# Swapping side chains on a nanobody against spore coat protein Z

The target was spore coat protein Z from Bacillaceae, possibly just one domain of it: MSLFNECGKASNHSDNHCNSCICNMLRKLTAGRIVDIILSGEDFTNLVFTCFDSKTCCATFLDETSTFIADCNKIEAIRLVNG

The starting nanobody, numbered sequentially along its chain: QVQLQESGGGLVQAGGSLRLSCAASGSISLTQRMGWYRQAPGKQRELLASIIADMFPDYADSVKDRFTISRDNAKNTVYLQINSLKPEDTAVYYCNSISLRYDSDEPDYWGQGTQVTVSS

The predicted pose of the binder on its target:
């Protein structure tokens, strides 16, 4: 099974200041996982993690009808769903 | 409350193909994993394929080269393309929906099944 969840193009660039606890966890998180995140004190629930771009620090999620992109350095907490 | 209904089964010669469909009576959330199973007489039901959203398929090793799962969220429908059929693929095929959230109260949903019979 893949241990990587890169957005589109593969890159070894991890020097773009994506070194927070959440950023490092997202590098290891399997695409397709359901998560909730806290961002600016607000809960965002029922997101499907799709990929992480370590060059830009952008984590991409799907919500019910759209793509939700967040800077991994700004995510305050993440809840991993094990169903 | 969601109801699932399978279709597309039937009698087919070995080497043939079928496309099974699973239509949901309502919207299927991104938090629902959709799956296809089969059960032959006297055997336990086995998982064949599952999919999250329309992007993350997973397959049992026994069928990964012959079966393809897909999901059309706009139509609330999941498909299973089953190719290069063998007599041992004869079974009732079921689709299901399982909530991925640990804290969900949603029950698992199962269809009634569609028969696939492969003649030699």
């Amino acid at each position: 099974m893949s241990l990587f969840n890169e957005c589109g193009k593969a890159s070894n660039h991890s020097d773009n200041h994506c070194n927070s606890c959440i950023c490092n966890m997202l590098r290891k998180l399997t695409a397709g996982r359901i998560v909730d995140i806290i961002l600016s004190g607000e809960d965002f629930t029922n997101l499907v993690f799709t990929c992480f771009d370590s060059k830009t620090c952008c984590a991409t999620f799907l919500d019910e009808t759209s793509t939700f992109i967040a800077d991994c350095n700004k995510i305050e907490a993440i809840r991993l769903v094990n169903g | 409350q969601v109801q699932l209904q399978e279709s597309g089964g039937g009698l087919v010669q070995a080497g043939g193909s079928l496309r099974l469909s699973c239509a949901a009576s309502g919207s299927i959330s991104l938090t629902q994993r959709m799956g296809w199973y089969r059960q032959a007489p006297g055997k336990q039901r086995e998982l064949l394929a599952s999919i999250i959203a329309d992007m993350f398929p997973d397959y049992a090793d026994s069928v990964k080269d012959r079966f393809t799962i897909s999901r059309d969220n706009a139509k609330n429908t999941v498909y299973l393309q089953i190719n290069s059929l063998k007599p041992e693929d004869t079974a009732v095929y079921y689709c299901n929906s399982i909530s991925l959230r640990y804290d969900s109260d949603e029950p698992d949903y199962w269809g009634q099944g569609t028969q696939v019979t492969v003649s030699s």

Every structure and binding effect described here was predicted by computation rather than measured.

## Step 1: L100N

Leu100, in the nanobody's CDR3, rested against the target's Ile34 and made a backbone hydrogen bond with its Gly83. Swapping it for asparagine was predicted to be harmful, so the starting design remained the template, the design on which further swaps were made. The variant could not be placed reliably, perhaps because a polar amide is a poor partner for isoleucine.

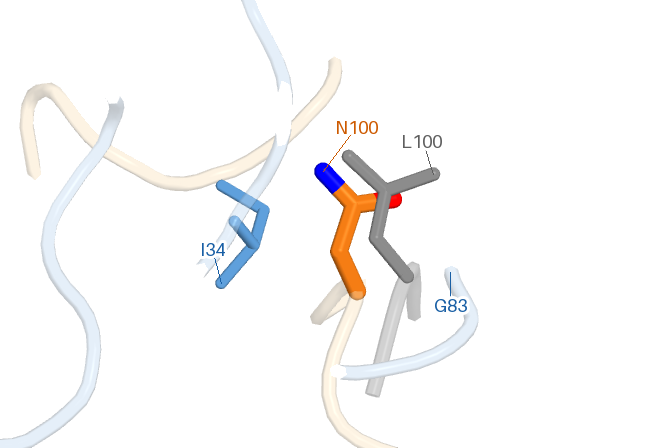
L100N beside the target's Ile34 and Gly83, with the old side chain gray, the new one orange and target residues blue. Only one of the repeated predictions is pictured each time, with dashes for its possible hydrogen bonds; the discussion ignores those that don't recur across predictions.

## Step 2: I52T

Ile52, in CDR2, only grazed the target's Gly32 and Val48. With threonine there, predicted affinity fell sharply and no dependable pose emerged. Such light contacts hardly explain the loss, though isoleucine may have supported the loop's shape.

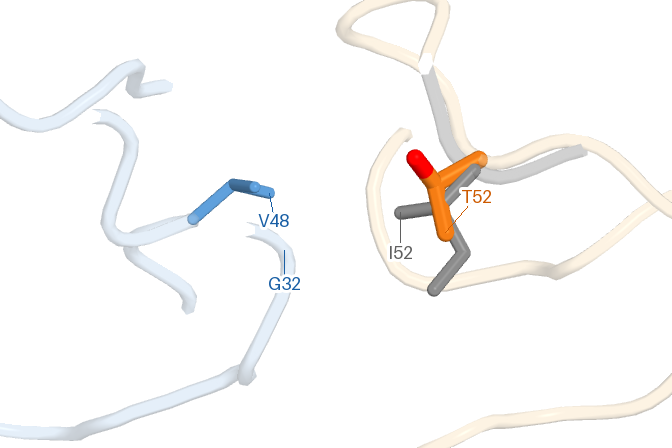
I52T laid onto the template's pose, near the target's Gly32 and Val48.

## Step 3: L100S and R101S

Serine replaced both Leu100, the partner of the target's Ile34, and Arg101. The arginine formed a salt bridge with the target's Asp36, hydrogen-bonded to Asn46 and lay against Val81, though close to the like-charged Arg79. The pair came out far behind in the prediction, with no settled pose. Two short side chains probably could not span these contacts.

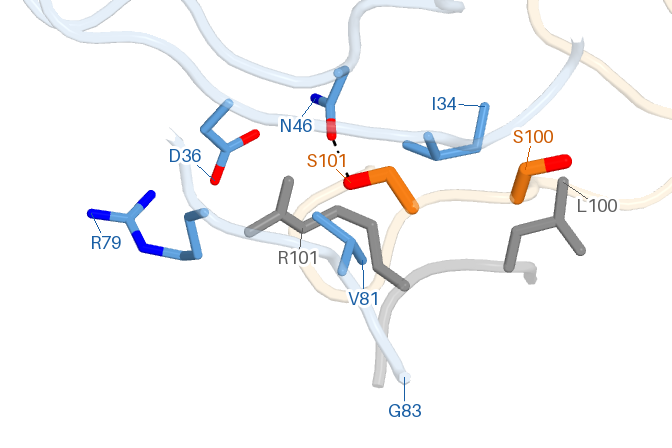
L100S and R101S, with the target's Ile34, Asp36, Asn46, Arg79, Val81 and Gly83.

## Step 4: I52V and F56N

In CDR2, the lightly engaged Ile52 became valine, and Phe56, which covered the target's Ala31, Gly32, Val48 and Thr50, became asparagine. This was expected to hurt badly, and the binding position became uncertain. Losing a flat ring from a largely nonpolar patch is a plausible cause, but the valine may have contributed.

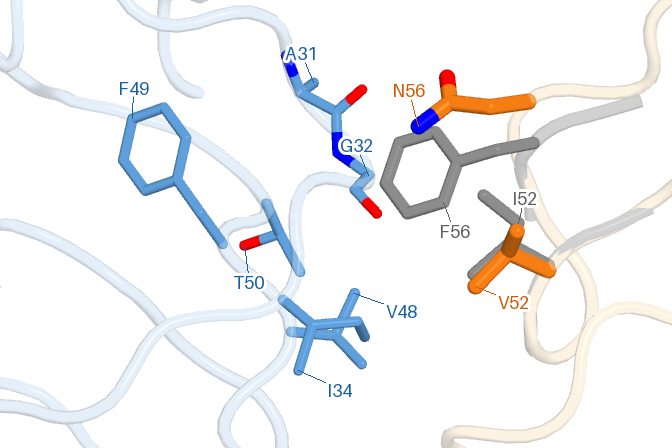
I52V and F56N laid onto the template's pose, near target residues including Ala31, Gly32, Val48 and Thr50.

## Step 5: R101I

This time Arg101, which reached the target's Asp36, Asn46 and Val81, was changed alone. Isoleucine brought a steep fall in predicted affinity and left no trustworthy pose. It can offer neither a salt bridge nor a side-chain hydrogen bond, which suggests that these outweighed any repulsion from the target's Arg79.

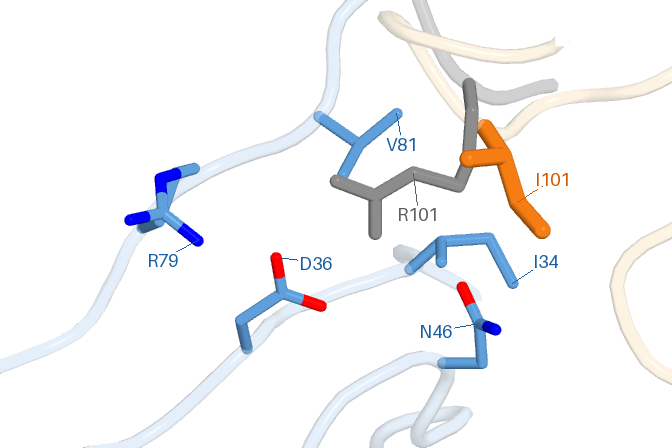
R101I laid onto the template's pose, with the target's Ile34, Asp36, Asn46, Arg79 and Val81.

## Step 6: F56W and R101Y

Tryptophan replaced Phe56 over the target's Gly32 and Val48, while tyrosine replaced Arg101 opposite its Asp36. The combination was predicted to be very harmful, and the variant found no convincing position. The missing positive charge could account for that, so tryptophan's own effect remained unknown.

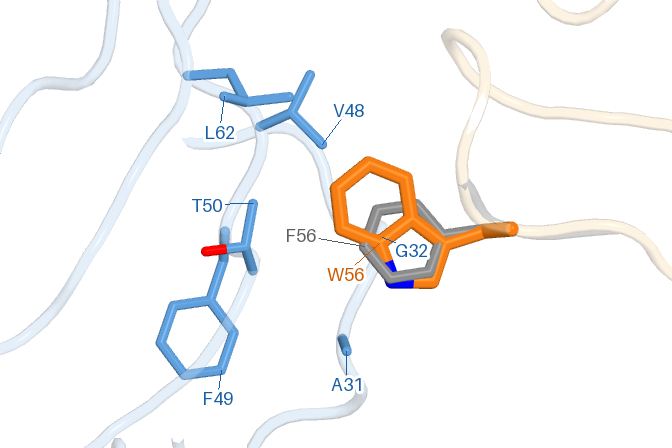
F56W laid onto the template's pose, near target residues including Ala31, Gly32, Val48 and Thr50.

## Step 7: Y102T

Tyr102, in CDR3, brushed the target's last residues, Val81, Asn82 and Gly83. Threonine was predicted to be harmless but no real improvement, and the template kept its tyrosine. The smaller side chain settled against Asn82, so the ring was apparently dispensable.

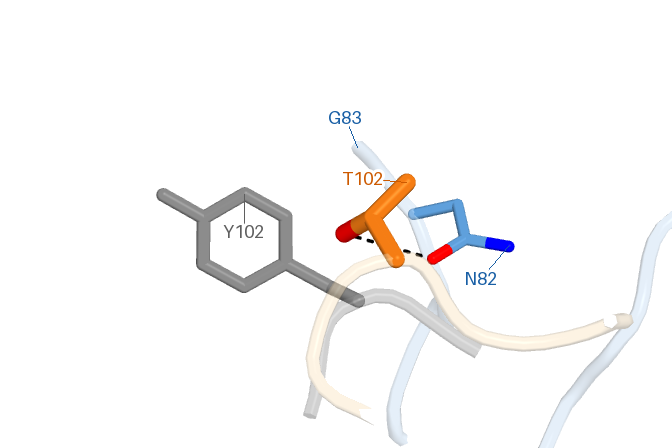
Y102T beside the target's Asn82 and Gly83.

## Step 8: S29N

Ser29, in CDR1, hydrogen-bonded to the target's Glu64. Asparagine in its place came out a long way behind in the prediction, without a reliable pose. An amide can also donate hydrogen bonds, so its greater bulk or different geometry may have been the problem.

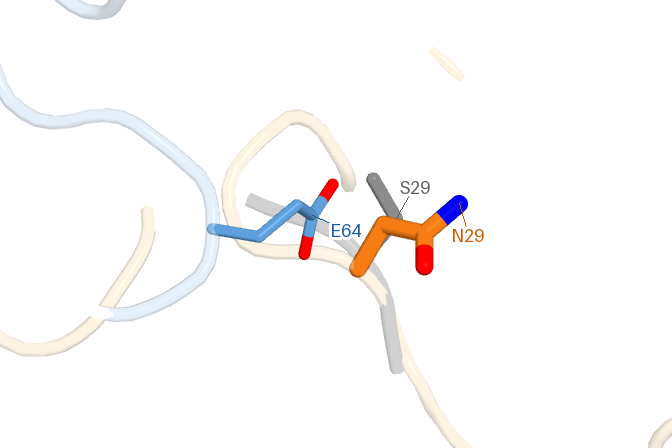
S29N laid onto the template's pose, beside the target's Glu64.

## Step 9: T31G and Y102S

Thr31, in CDR1 against the target's Asn46, became glycine, and Tyr102, at the edge of the target's tail, became serine. Predicted affinity fell. Gly31 only skimmed the target's Val48, Asp63 and Glu64, Ser102 held no lasting contact, and the nanobody's Ser29 lost its hydrogen bond to Glu64. Glycine may have loosened CDR1, although either swap could have been responsible.

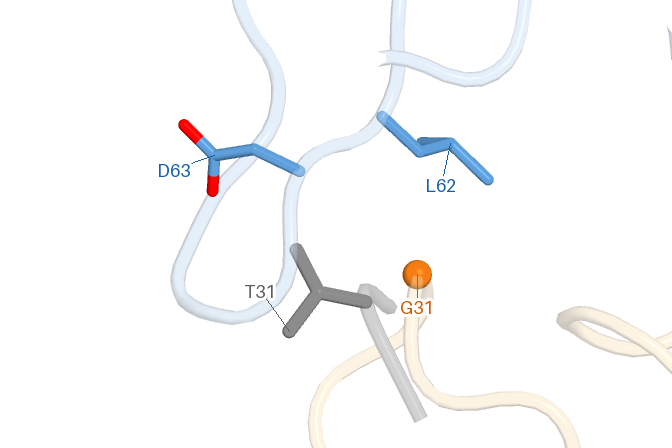
T31G with the old binder laid onto the new pose, near the target's Leu62 and Asp63.

## Step 10: S99Q and L100K

Glutamine replaced Ser99, which was in faint contact with the target's Gly83, and lysine replaced Leu100, which sat on its Ile34. Together they were expected to hurt.

Gln99 found no stable partner, and Lys100 left Ile34, merely brushing Asn82 and Gly83. CDR1 shifted too: Leu30 traded the target's Val48 and Leu62 for Thr65 and a backbone bond with Glu64, Thr31 met Val48, and Ser29 lost its hydrogen bond. Removing leucine's hydrophobic contact may have let the nanobody slip.

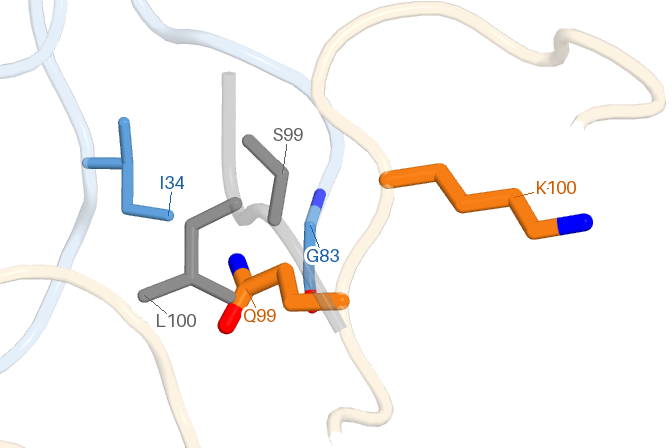
S99Q and L100K with the old binder laid onto the new pose, near the target's Ile34 and Gly83.

## Step 11: L30N and Y102E

Leu30, in CDR1, lay against the target's Val48, Leu62, Asp63 and Glu64. It became asparagine, while the loosely engaged Tyr102 became glutamate. The pair came out ahead in the prediction and became the new template.

Asn30 stayed against Leu62 and Glu64, hydrogen-bonded to the backbone of Asp63 and Glu64, and added a backbone-to-backbone bond with Glu64. Glu102 lay along the target's Asn82 and Gly83, bonding backbone to backbone with Asn82. Elsewhere, the nanobody's Thr31 reached Ile34 and its Met55 reached Thr50, while Phe56 left Val48 and Ser29 leaned on Glu64 without its hydrogen bond.

A small amide suits exposed loop backbone, whose polar groups leucine cannot satisfy. Still, both swaps brought new bonds, so neither can take sole credit.

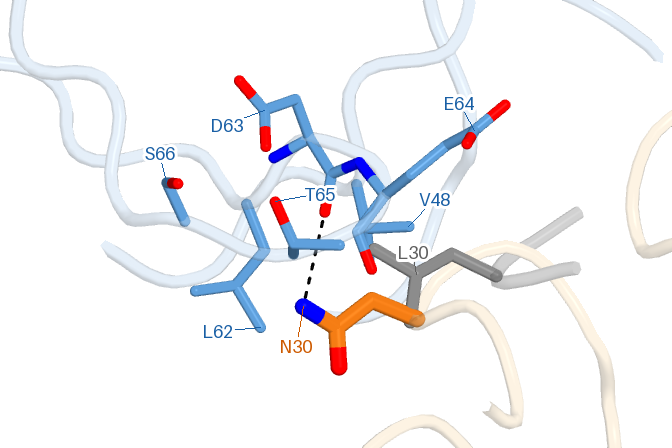
L30N with the target's Val48, Leu62, Asp63, Glu64, Thr65 and Ser66.

## Step 12: N30R and T31R

Arginine replaced both Asn30, bonded to the target's loop backbone, and Thr31, now touching the target's Ile34 and Asn46. Predicted affinity dropped heavily, and no clear pose remained. Despite the acidic Asp63 and Glu64 nearby on the target, two long side chains may have been too much for the space.

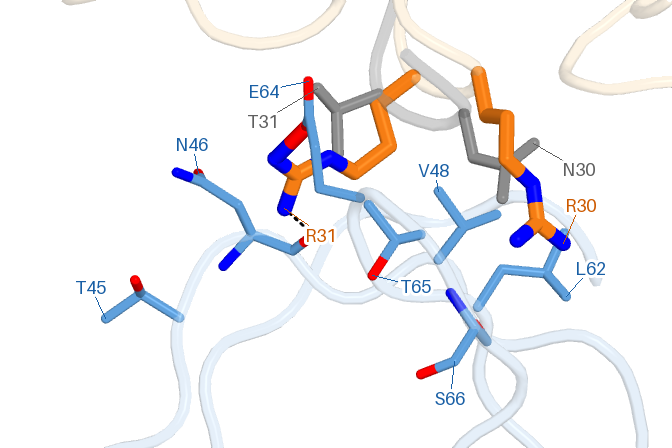
N30R and T31R among target residues including Asn46, Val48, Leu62 and Glu64.

## Step 13: Q32R

Gln32, in CDR1, had no persistent contact with the target. Arginine there was predicted to be helpful and joined the template. It made no lasting contact either, but over in CDR3, Leu100 and Glu102 gained hydrogen bonds from their backbones to the target's Asn82. The effect may have been indirect, as the contacts do not show how it arose.

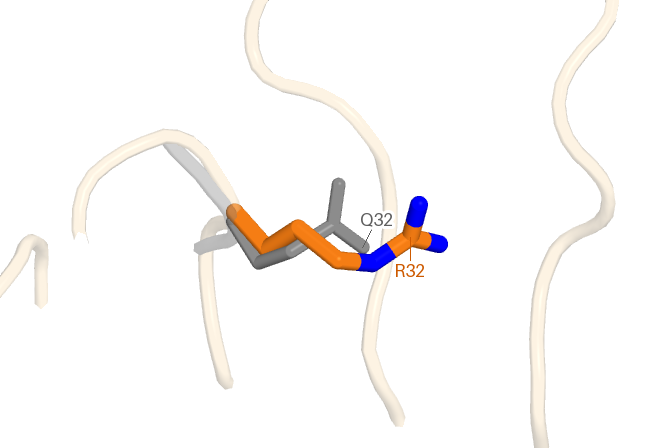
Q32R, with no target residue close enough to be drawn.

## Step 14: R101H and E102Q

Histidine replaced Arg101, which now touched the target's Ile34 as well as Asp36, Asn46 and Val81. Glutamine replaced Glu102, the partner of the target's Asn82. These swaps were expected to hurt severely, and the complex could not be modelled with confidence. Histidine is shorter and mostly neutral, so a lost salt bridge is a likely reason, though glutamine was not tested alone.

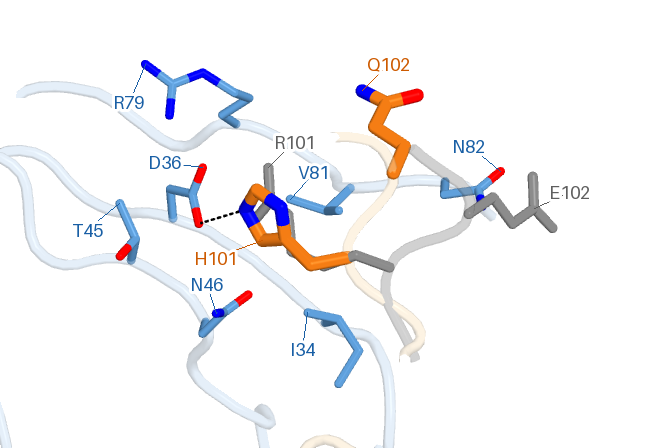
R101H and E102Q among target residues including Asp36, Asn46, Val81 and Asn82.

## Step 15: T31I and M55F

Thr31, touching the target's Ile34, Asn46 and Glu64, became isoleucine. Met55, in CDR2 against the target's Thr50, became phenylalanine. The variant finished far behind in the prediction.

Ile31 kept Asn46 and Glu64 but lost Ile34, and Phe55 lay on Leu62 instead of Thr50. The nanobody's Ser29 also parted from Glu64, and its Glu102 lost the bond to Asn82. The added bulk may have nudged the whole interface out of register.

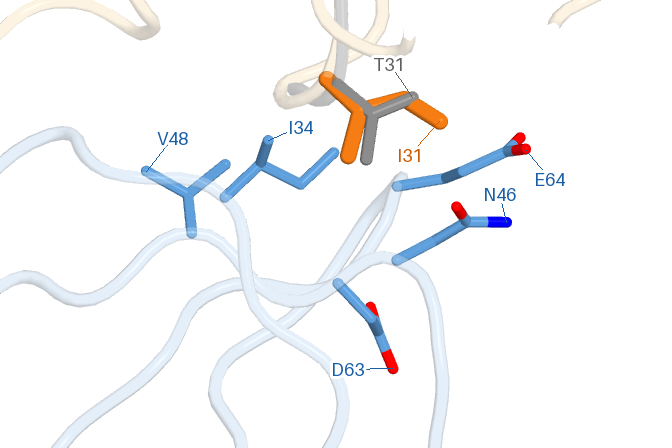
T31I with the target's Ile34, Asn46, Val48, Asp63 and Glu64.

## Step 16: N30S and R101H

Serine replaced Asn30 at the target's Asp63 and Glu64, and histidine replaced Arg101 at its Asp36. This was predicted to be highly harmful, leaving no credible pose. Both swaps probably disturbed polar anchors, but losing the arginine might have been enough.

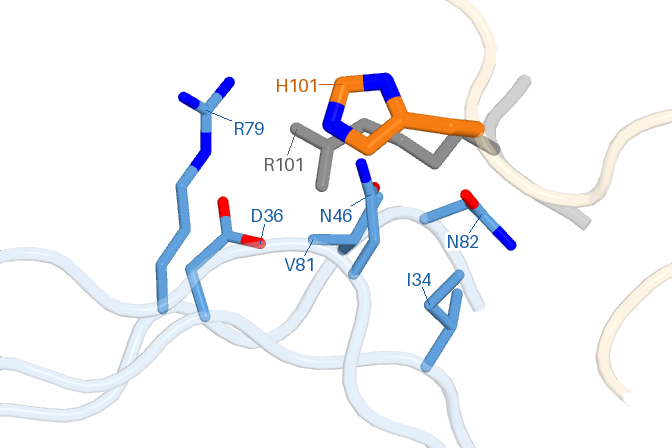
R101H laid onto the template's pose, near target residues including Asp36, Asn46 and Val81.

## Step 17: F56K and R101Y

Phe56, on the target's Ala31, Gly32 and Thr50, became lysine, and Arg101, paired with its Asp36, became tyrosine. Predicted affinity plunged, and the nanobody could not be positioned reliably. Putting a charge on a mostly nonpolar patch while removing one from a salt bridge plausibly cost at both sites.

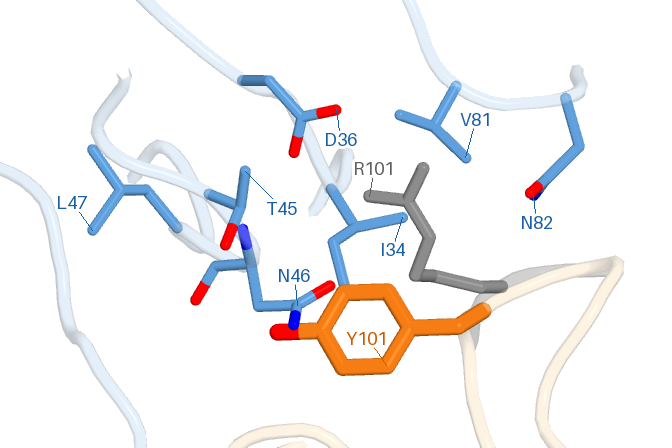
R101Y laid onto the template's pose, near target residues including Ile34, Asp36, Asn46 and Val81.

## What this target wants

The best design came from step 13 and carried L30N, Q32R and Y102E: QVQLQESGGGLVQAGGSLRLSCAASGSISNTRRMGWYRQAPGKQRELLASIIADMFPDYADSVKDRFTISRDNAKNTVYLQINSLKPEDTAVYYCNSISLREDSDEPDYWGQGTQVTVSS

It came out far ahead of the start in the prediction, with a moderately confident interface.

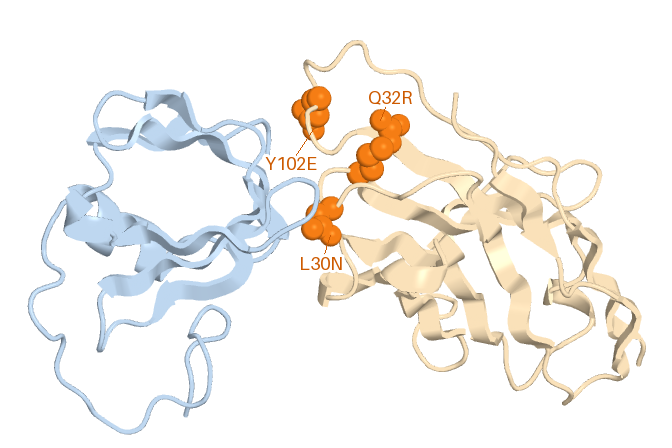
The final complex, with the target pale blue, the nanobody pale orange and side chains that differ from the start as orange spheres.

In CDR3, the predictions favor arginine at 101, to pair with the target's Asp36 and bond to its Asn46, and hydrophobic leucine at 100 against its Ile34. Position 102 needs no ring, and the glutamate there reached the target's Asn82 through its own backbone.

In CDR1, they favor compact polar residues: Ser29 beside the target's Glu64, Asn30 bonding to that loop's backbone, and Thr31 between its Ile34 and Asn46. Asn30 and Glu102 were favored only as a pair, and Arg32 apparently helped from outside the contact surface. In CDR2, they favor keeping Ile52, along with Met55 and Phe56 over the target's patch around Gly32 and Thr50, though those last two were never changed alone.

The predictions argue against replacing Arg101, putting polar or charged residues at 52, 56 or 100, and crowding positions 29 to 31 with bulky side chains.